# A minibinder for the bifunctional adenosylcobalamin biosynthesis protein

The target is the bifunctional adenosylcobalamin biosynthesis protein from Gammaproteobacteria.

Target sequence: MKKNLVIGGVRSGKSRYAEKTAQEYATQLGLPVVYIATAEAFDDEMKSRIERHKHTRPKQWQTIESGPKLVDSLNAIEETCIILIDCLTVWLNNCLYYQQIDWQEEKQRFLDWLARTKHAVIMVSNEVGFSITPDNALARQFADEQGWLNQDVARIASTVTFTIAGIPHELKHD

Starting binder sequence: STEEEEDERRWKERMYEKLKKDMLEKYREYEEAKANGEPNEDEAEREFIKAFLEFMFFQLVLLDMDDQ

Predicted structure:
Amino acid sequence: MKKNLVIGGVRSGKSRYAEKTAQEYATQLGLPVVYIATAEAFDDEMKSRIERHKHTRPKQWQTIESGPKLVDSLNAIEETCIILIDCLTVWLNNCLYYQQIDWQEEKQRFLDWLARTKHAVIMVSNEVGFSITPDNALARQFADEQGWLNQDVARIASTVTFTIAGIPHELKHD
Amino acid sequence: STEEEEDERRWKERMYEKLKKDMLEKYREYEEAKANGEPNEDEAEREFIKAFLEFMFFQLVLLDMDDQ
């Protein structure tokens, strides 16, 4: 099944495009959509703000809130469906935030899952290299890991789309 | 509403500056602990990493949340 990576910067339209694509796949294939939300707030005020400003999704979409163990959440999905992961960059951030999480191990588990899965998968990711100028070692590490994740996912994906100014452009297609 | 939009914008600006300031303070504390060989260097590093990633989360999620 199709594996689509959508990359864009802040306010580029990446989530809107990915949601539209998921709905199109659902209509074409007659499959349900499972939305994987990777945003795990660190305090109650941020959580409240996220809830008040959530983008409205179709009511019939199942939502799974995933922490850093993304593949554990994905493996719980039994029936073939369309999986929309929003977003991989926040997932990376979660993995780095928790000391007990080995990012390289979780990344490899995801890449292996992605290569083998029978689900249709749409993944949202950020192009951090355009958006952030590193000014310390941690900022450089984050930018590097995000860039490498994008490359590794793009090698497996059947399509890669870049969004800028609300306009999608395909960088890779079958 | 415009009033709600202005309140949200002001909150985002305040929160951005707060999280950035907290992160830079933790960075300075870590650099001082490292330079002085202090026994709390590892804890100071963890506090800096946490503050940095909280600031990153805010930018990736809350500043990007109005992606239309």

Every structure and every effect on binding described here is a computed prediction, and none has been measured.

## The C-terminal end of helix 2, from V10 to R16 of the target

The D64E/D66P mutant should bind the target about as well as the current lead, which at this point is the starting design, so the lead stays. D64, near the end of binder helix 2, pairs with target K14, touches V10 and hydrogen-bonds to the backbone of R11. E64 gives up only the R11 bond, and keeping the negative charge beside K14 probably limits the cost. D66 merely grazes R11, whereas P66 rests against H53 and bonds to it through its own backbone.

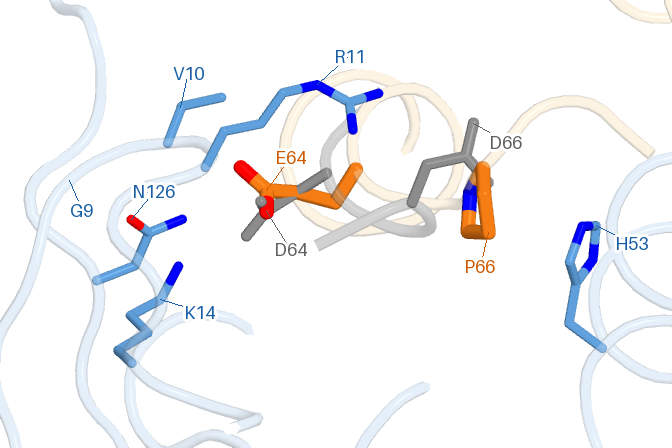
Close-up of D64E/D66P, with old side chains gray, new ones orange and target residues such as V10, R11, K14 and H53 blue. Dashes in these pictures mark polar contacts in a single prediction; the text goes by what most predictions agree on, which may be fewer bonds.

Swapping in L19Y/F52V/D67E is predicted to leave a weaker binder of the target, and the current lead is kept. On helix 1, L19 sits near target M46; Y19 presses against it and hydrogen-bonds to D43. On helix 2, F52 covers L138 and A139, but V52 reaches only L138. D67 bonds to the backbones of G13 and K14, which E67 exchanges for a salt bridge with R16. The smaller V52 may cost hydrophobic contact, though the three replacements can't be separated.

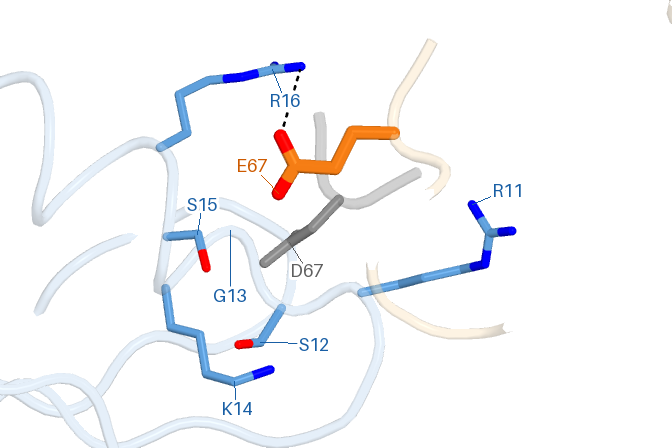
Close-up of D67E, with target residues R11 to R16.

## The middle of helix 2, over N93, Y97 and L138

With E13A/I49T/L53F in place, the interface with the target is predicted to be more stable, and this mutant becomes the current lead. E13, on helix 1, has no lasting contact with the target, and neither does A13. On helix 2, I49 lies on L138; T49 stays there and also meets Q99. L53 contacts N93, L96 and Y97, with a backbone hydrogen bond to N93. F53 keeps all of this and extends to L138 and F142. The larger aromatic ring plausibly buries more hydrophobic surface, but no mutant tests it alone.

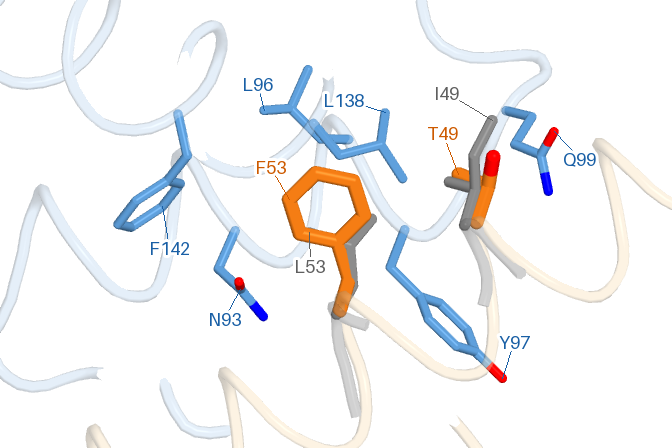
Close-up of I49T/L53F, with target residues including N93, Y97, Q99, L138 and F142.

The expected effect of Y16I/Q59I/D64E on affinity is detrimental, so the lead is unchanged. Y16, on helix 1, only skims target I132, and I16 loses even that. Q59, on helix 2, also skims I132, while I59 settles firmly against it. E64 now leaves V10, R11 and K14 and ends up near D86, where two negative charges probably repel. Glutamate held on to K14 in the D64E/D66P mutant, so the loss belongs to this combination and not to glutamate as such.

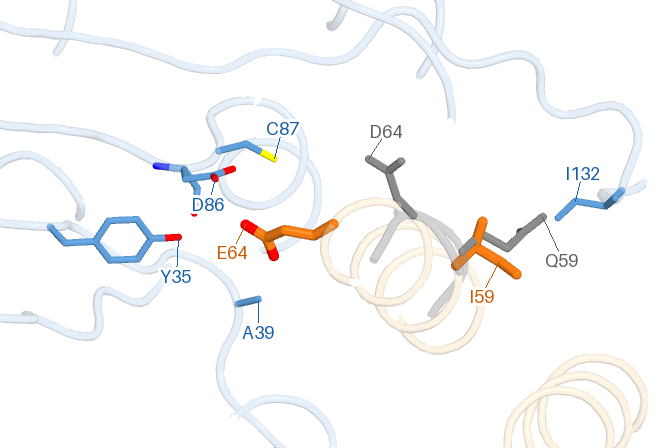
Close-up of Q59I/D64E, the old binder laid onto the new pose, with target residues including D86 and I132.

The M56V/M65T mutant should bind the target about as well as the current lead, which stays in place. M56, on helix 2, contacts N93 and F142; V56 keeps both and adds F130. Further along, M65 lies against I50 and H53, but the shorter, more polar T65 leaves them and comes only near R11. Staying hydrophobic at 56 probably helps preserve that part of the contact. At the same time, D66 gains a hydrogen bond to the backbone of S15, which may offset some of the loss at 65.

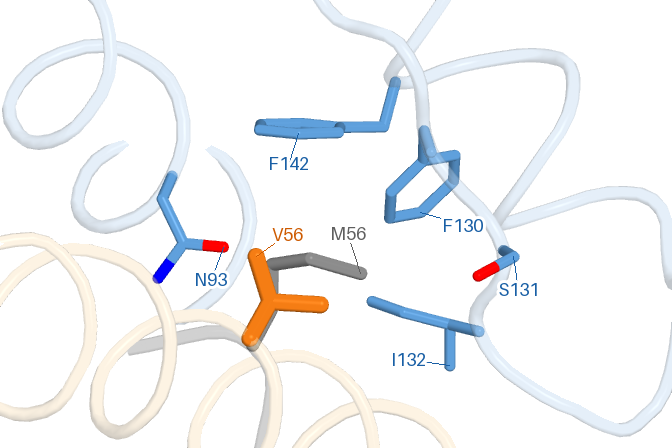
Close-up of M56V, with target residues including N93, F130 and F142.

Swapping in K50W/F53V/L60M is predicted to leave a much weaker binder of the target, and the current lead stands. K50 lies along Y97, and W50 keeps that contact while adding F42. M60 holds on to T89, V90 and N93 as L60 did, trading F130 for F142. V53 still bonds to N93 through its backbone and touches Y97, but it no longer reaches L96, L138 or F142. That loss of hydrophobic cover is the likeliest reason, although all three replacements came together.

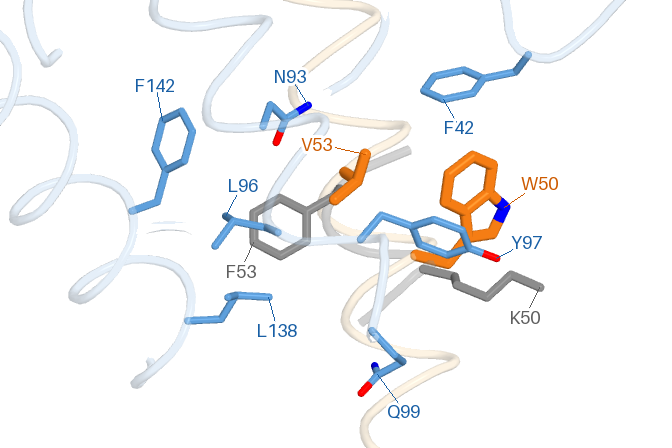
Close-up of K50W/F53V, with target residues including F42, N93, Y97, L138 and F142.

With F48Y/F55Y/L60G, the interface with the target is predicted to be much less stable, so the lead is not replaced. Y48 stays on L138 just as F48 did. F55 touches T133, and Y55 has no steady contact. L60 fills the space between T89, V90, N93 and F130; G60 is left only near V90. Glycine has no side chain to fill that space, which probably hurts, but the share due to each replacement is unknown.

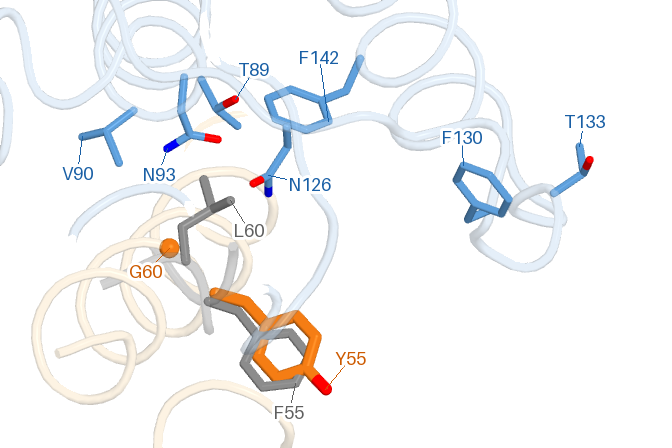
Close-up of F55Y/L60G, with target residues including T89, V90, N93, F130 and T133.

## The edge at F42 and D43, and helix 1 over E45 and R49

The expected effect of E54R/Q59P on affinity is close to none, and the current lead remains. E54, on helix 2, lies on F42 with its negative charge close to that of D43. R54 keeps F42 and adds contact and a hydrogen bond with Y97. P59 settles on F130, where Q59 only brushed I132 and T133. These look like gains, but W11 loses its hydrogen bond to E45, which may cancel them.

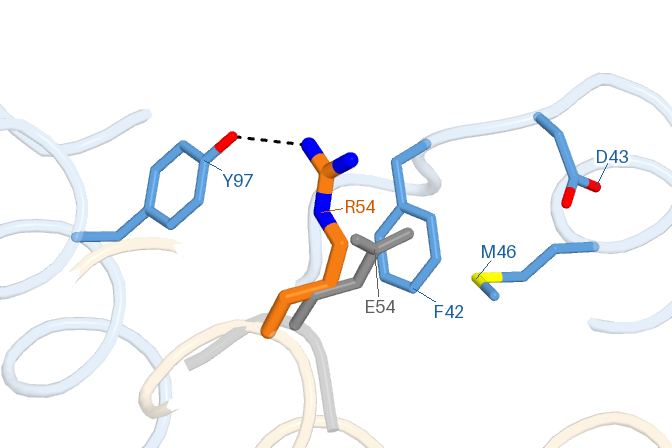
Close-up of E54R, with target residues F42, D43, M46 and Y97.

The W11A/F52L mutant should bind the target much less tightly than the current lead, which is retained. W11, on helix 1, lies across E45 and R49 and hydrogen-bonds to E45. A11 is left only near R49. On helix 2, L52 stays on L138 but swaps A139 for T133. Alanine is too small to replace the broad indole ring, a probable part of the loss, though F52L may contribute.

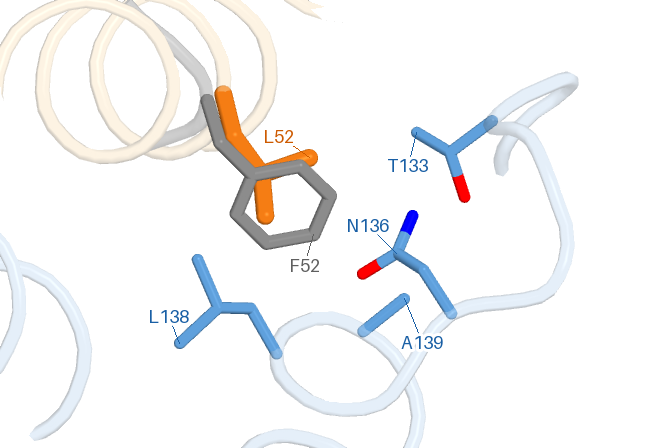
Close-up of F52L, with target residues T133, N136, L138 and A139.

Swapping in M15A/E54V is predicted to leave an about equally good binder of the target, so the lead does not change. M15, on helix 1, lies loosely near E45, and A15 has no steady contact, so little is given up. V54 stays on F42, reaches Y97 and removes the negative charge near D43. Hydrophobic valine probably suits F42 well enough to make up for the lost polarity.

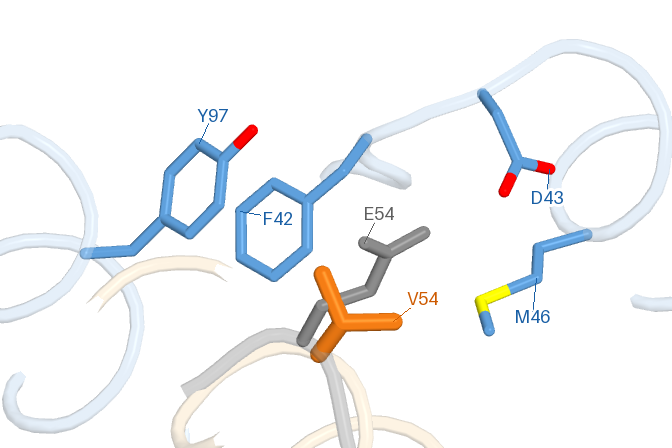
Close-up of E54V, with target residues F42, D43, M46 and Y97.

With W11E/T49I/F53N, the interface with the target is predicted to be much less stable, and the current lead holds. E11 forms a salt bridge with R49 but loses everything W11 had with E45, while neighboring E8 loses its own bridge to R49. I49 stays on L138 and drops Q99. N53 hydrogen-bonds to N93 through both backbone and side chain, yet leaves L96, L138 and F142. A small polar group is probably a poor substitute for an aromatic ring there, though the three effects can't be divided.

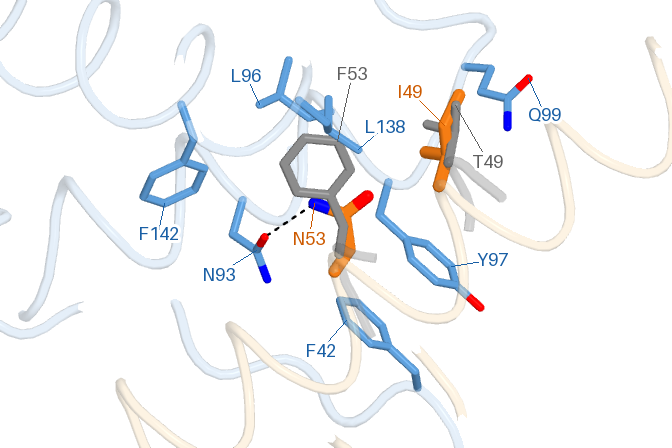
Close-up of T49I/F53N, with target residues including N93, L96, Q99, L138 and F142.

The expected effect of E8Y/E54L on affinity is close to none, and the current lead is kept. E8, on helix 1, forms salt bridges with R49 and R52 and hydrogen-bonds to H53. Y8 has none of these but lies against R49 and H53. L54 simply stays on F42. The aromatic ring of Y8 may compensate through packing for the charge it lacks.

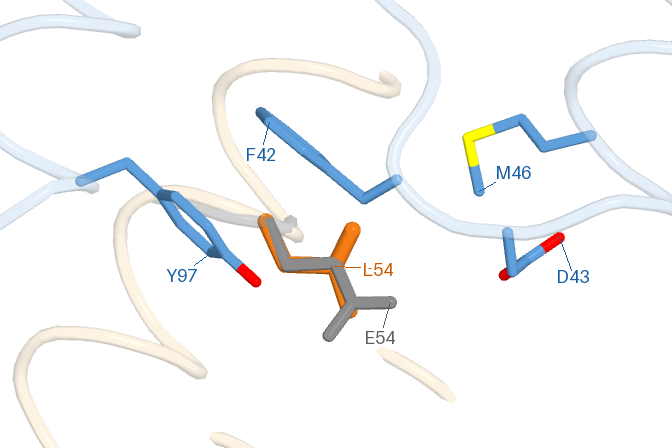
Close-up of E54L, with target residues F42, D43, M46 and Y97.

The F57L/L60R/M65R mutant should bind the target much less tightly than the current lead, which stays. F57, on helix 2, is buried among A39, E40, A41, F42, M46, I50 and V90, but L57 keeps only M46. R60 retains T89 alone out of L60's four contacts. R65 leaves I50 and hydrogen-bonds to H53. The likely problem is lost hydrophobic packing, and the contacts don't show which replacement costs most.

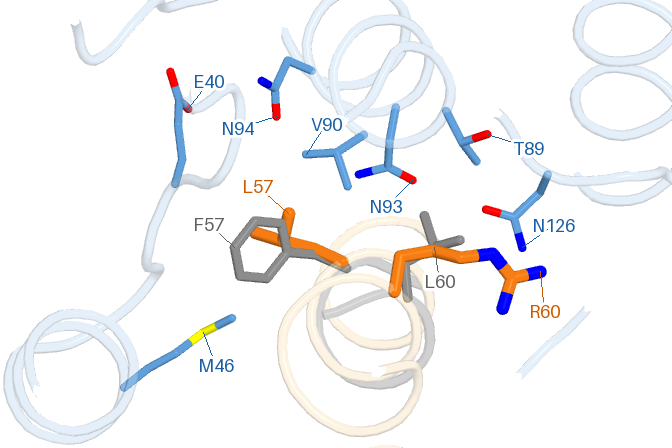
Close-up of F57L/L60R, with target residues including E40, M46, T89, V90 and N93.

## N136 and L138, then back to F42 and R11

Swapping in Y27Q/F48W is predicted to leave a stronger binder of the target, and this mutant becomes the current lead. Y27, on helix 1, lies against N136, which Q27 only grazes. On helix 2, W48 keeps F48's place on L138 and takes up N136 as well. The larger ring system probably makes good what position 27 gives up, though the pair was never split.

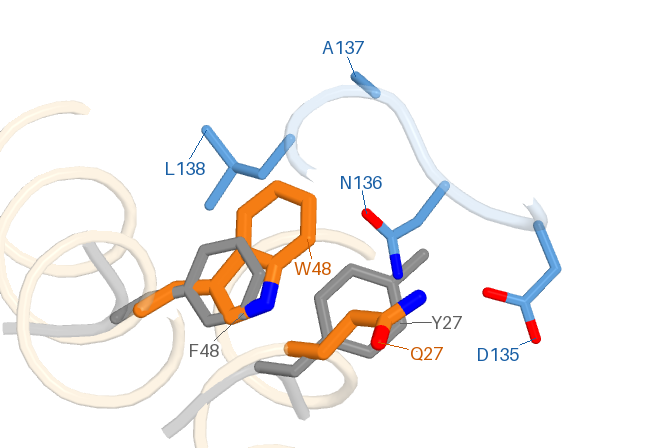
Close-up of Y27Q/F48W, with target residues D135, N136, A137 and L138.

With E54K/D66P, the interface with the target is predicted to be about as stable as before, so the lead stays. K54 remains on F42, adds M46 and forms a salt bridge with D43, as opposite charges should. P66, like D66, only brushes H53. Q68 loses its backbone hydrogen bond to R16, which may offset the new bridge.

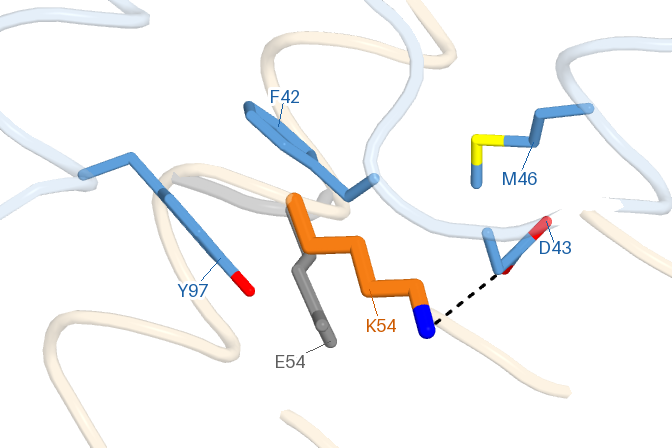
Close-up of E54K, with target residues F42, D43, M46 and Y97.

The expected effect of D64E/Q68N on affinity is close to none, and the current lead is unchanged. E64 keeps V10 and the salt bridge with K14, again without the bond to the R11 backbone. Q68, in the C-terminal tail, bonds to R16 through its backbone; N68 drifts toward H55 instead. The preserved charge pair with K14 probably matters more than either lost bond.

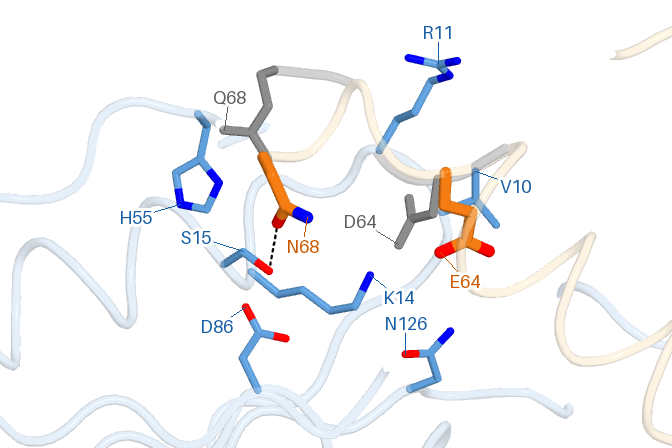
Close-up of D64E/Q68N, with target residues including V10, R11, K14 and H55.

The best design overall is therefore the Y27Q/F48W mutant, which also carries E13A/I49T/L53F. It is predicted to bind far more tightly than the starting design.

Final binder sequence: STEEEEDERRWKARMYEKLKKDMLEKQREYEEAKANGEPNEDEAEREWTKAFFEFMFFQLVLLDMDDQ

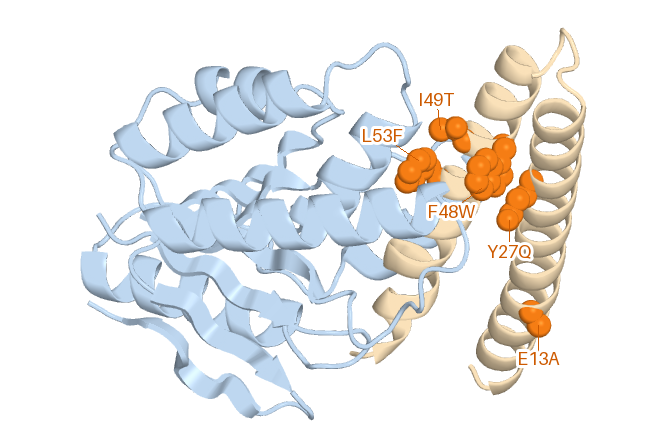
The whole final complex, target pale blue and binder pale orange, with the side chains that differ from the start as orange spheres.

## What this target wants from a binder

The predictions favor a helix 2 with a continuous hydrophobic face. Position 53 does best with a large aromatic over N93, L96, Y97 and F142; the mutants with valine or asparagine there do much worse, always alongside other replacements. Position 57 appears to want phenylalanine in the A39–M46 pocket, and 60 a leucine against T89, V90 and N93. Position 52 seems to prefer phenylalanine on L138 and A139, and tryptophan at 48 looks useful across N136 and L138. Each of these lessons rests on combined replacements, so each stays provisional.

On helix 1, W11 over E45 and R49 looks worth keeping, since both mutants that lose it fall far behind, again in company. Near K14, position 64 needs a negative charge; aspartate is the safer choice, because glutamate sometimes swings away.

Position 54 is permissive: arginine, valine, leucine and lysine all match glutamate, so it is a poor place to look for gains. Best avoided are small or polar side chains in the hydrophobic center and negative charges near D86.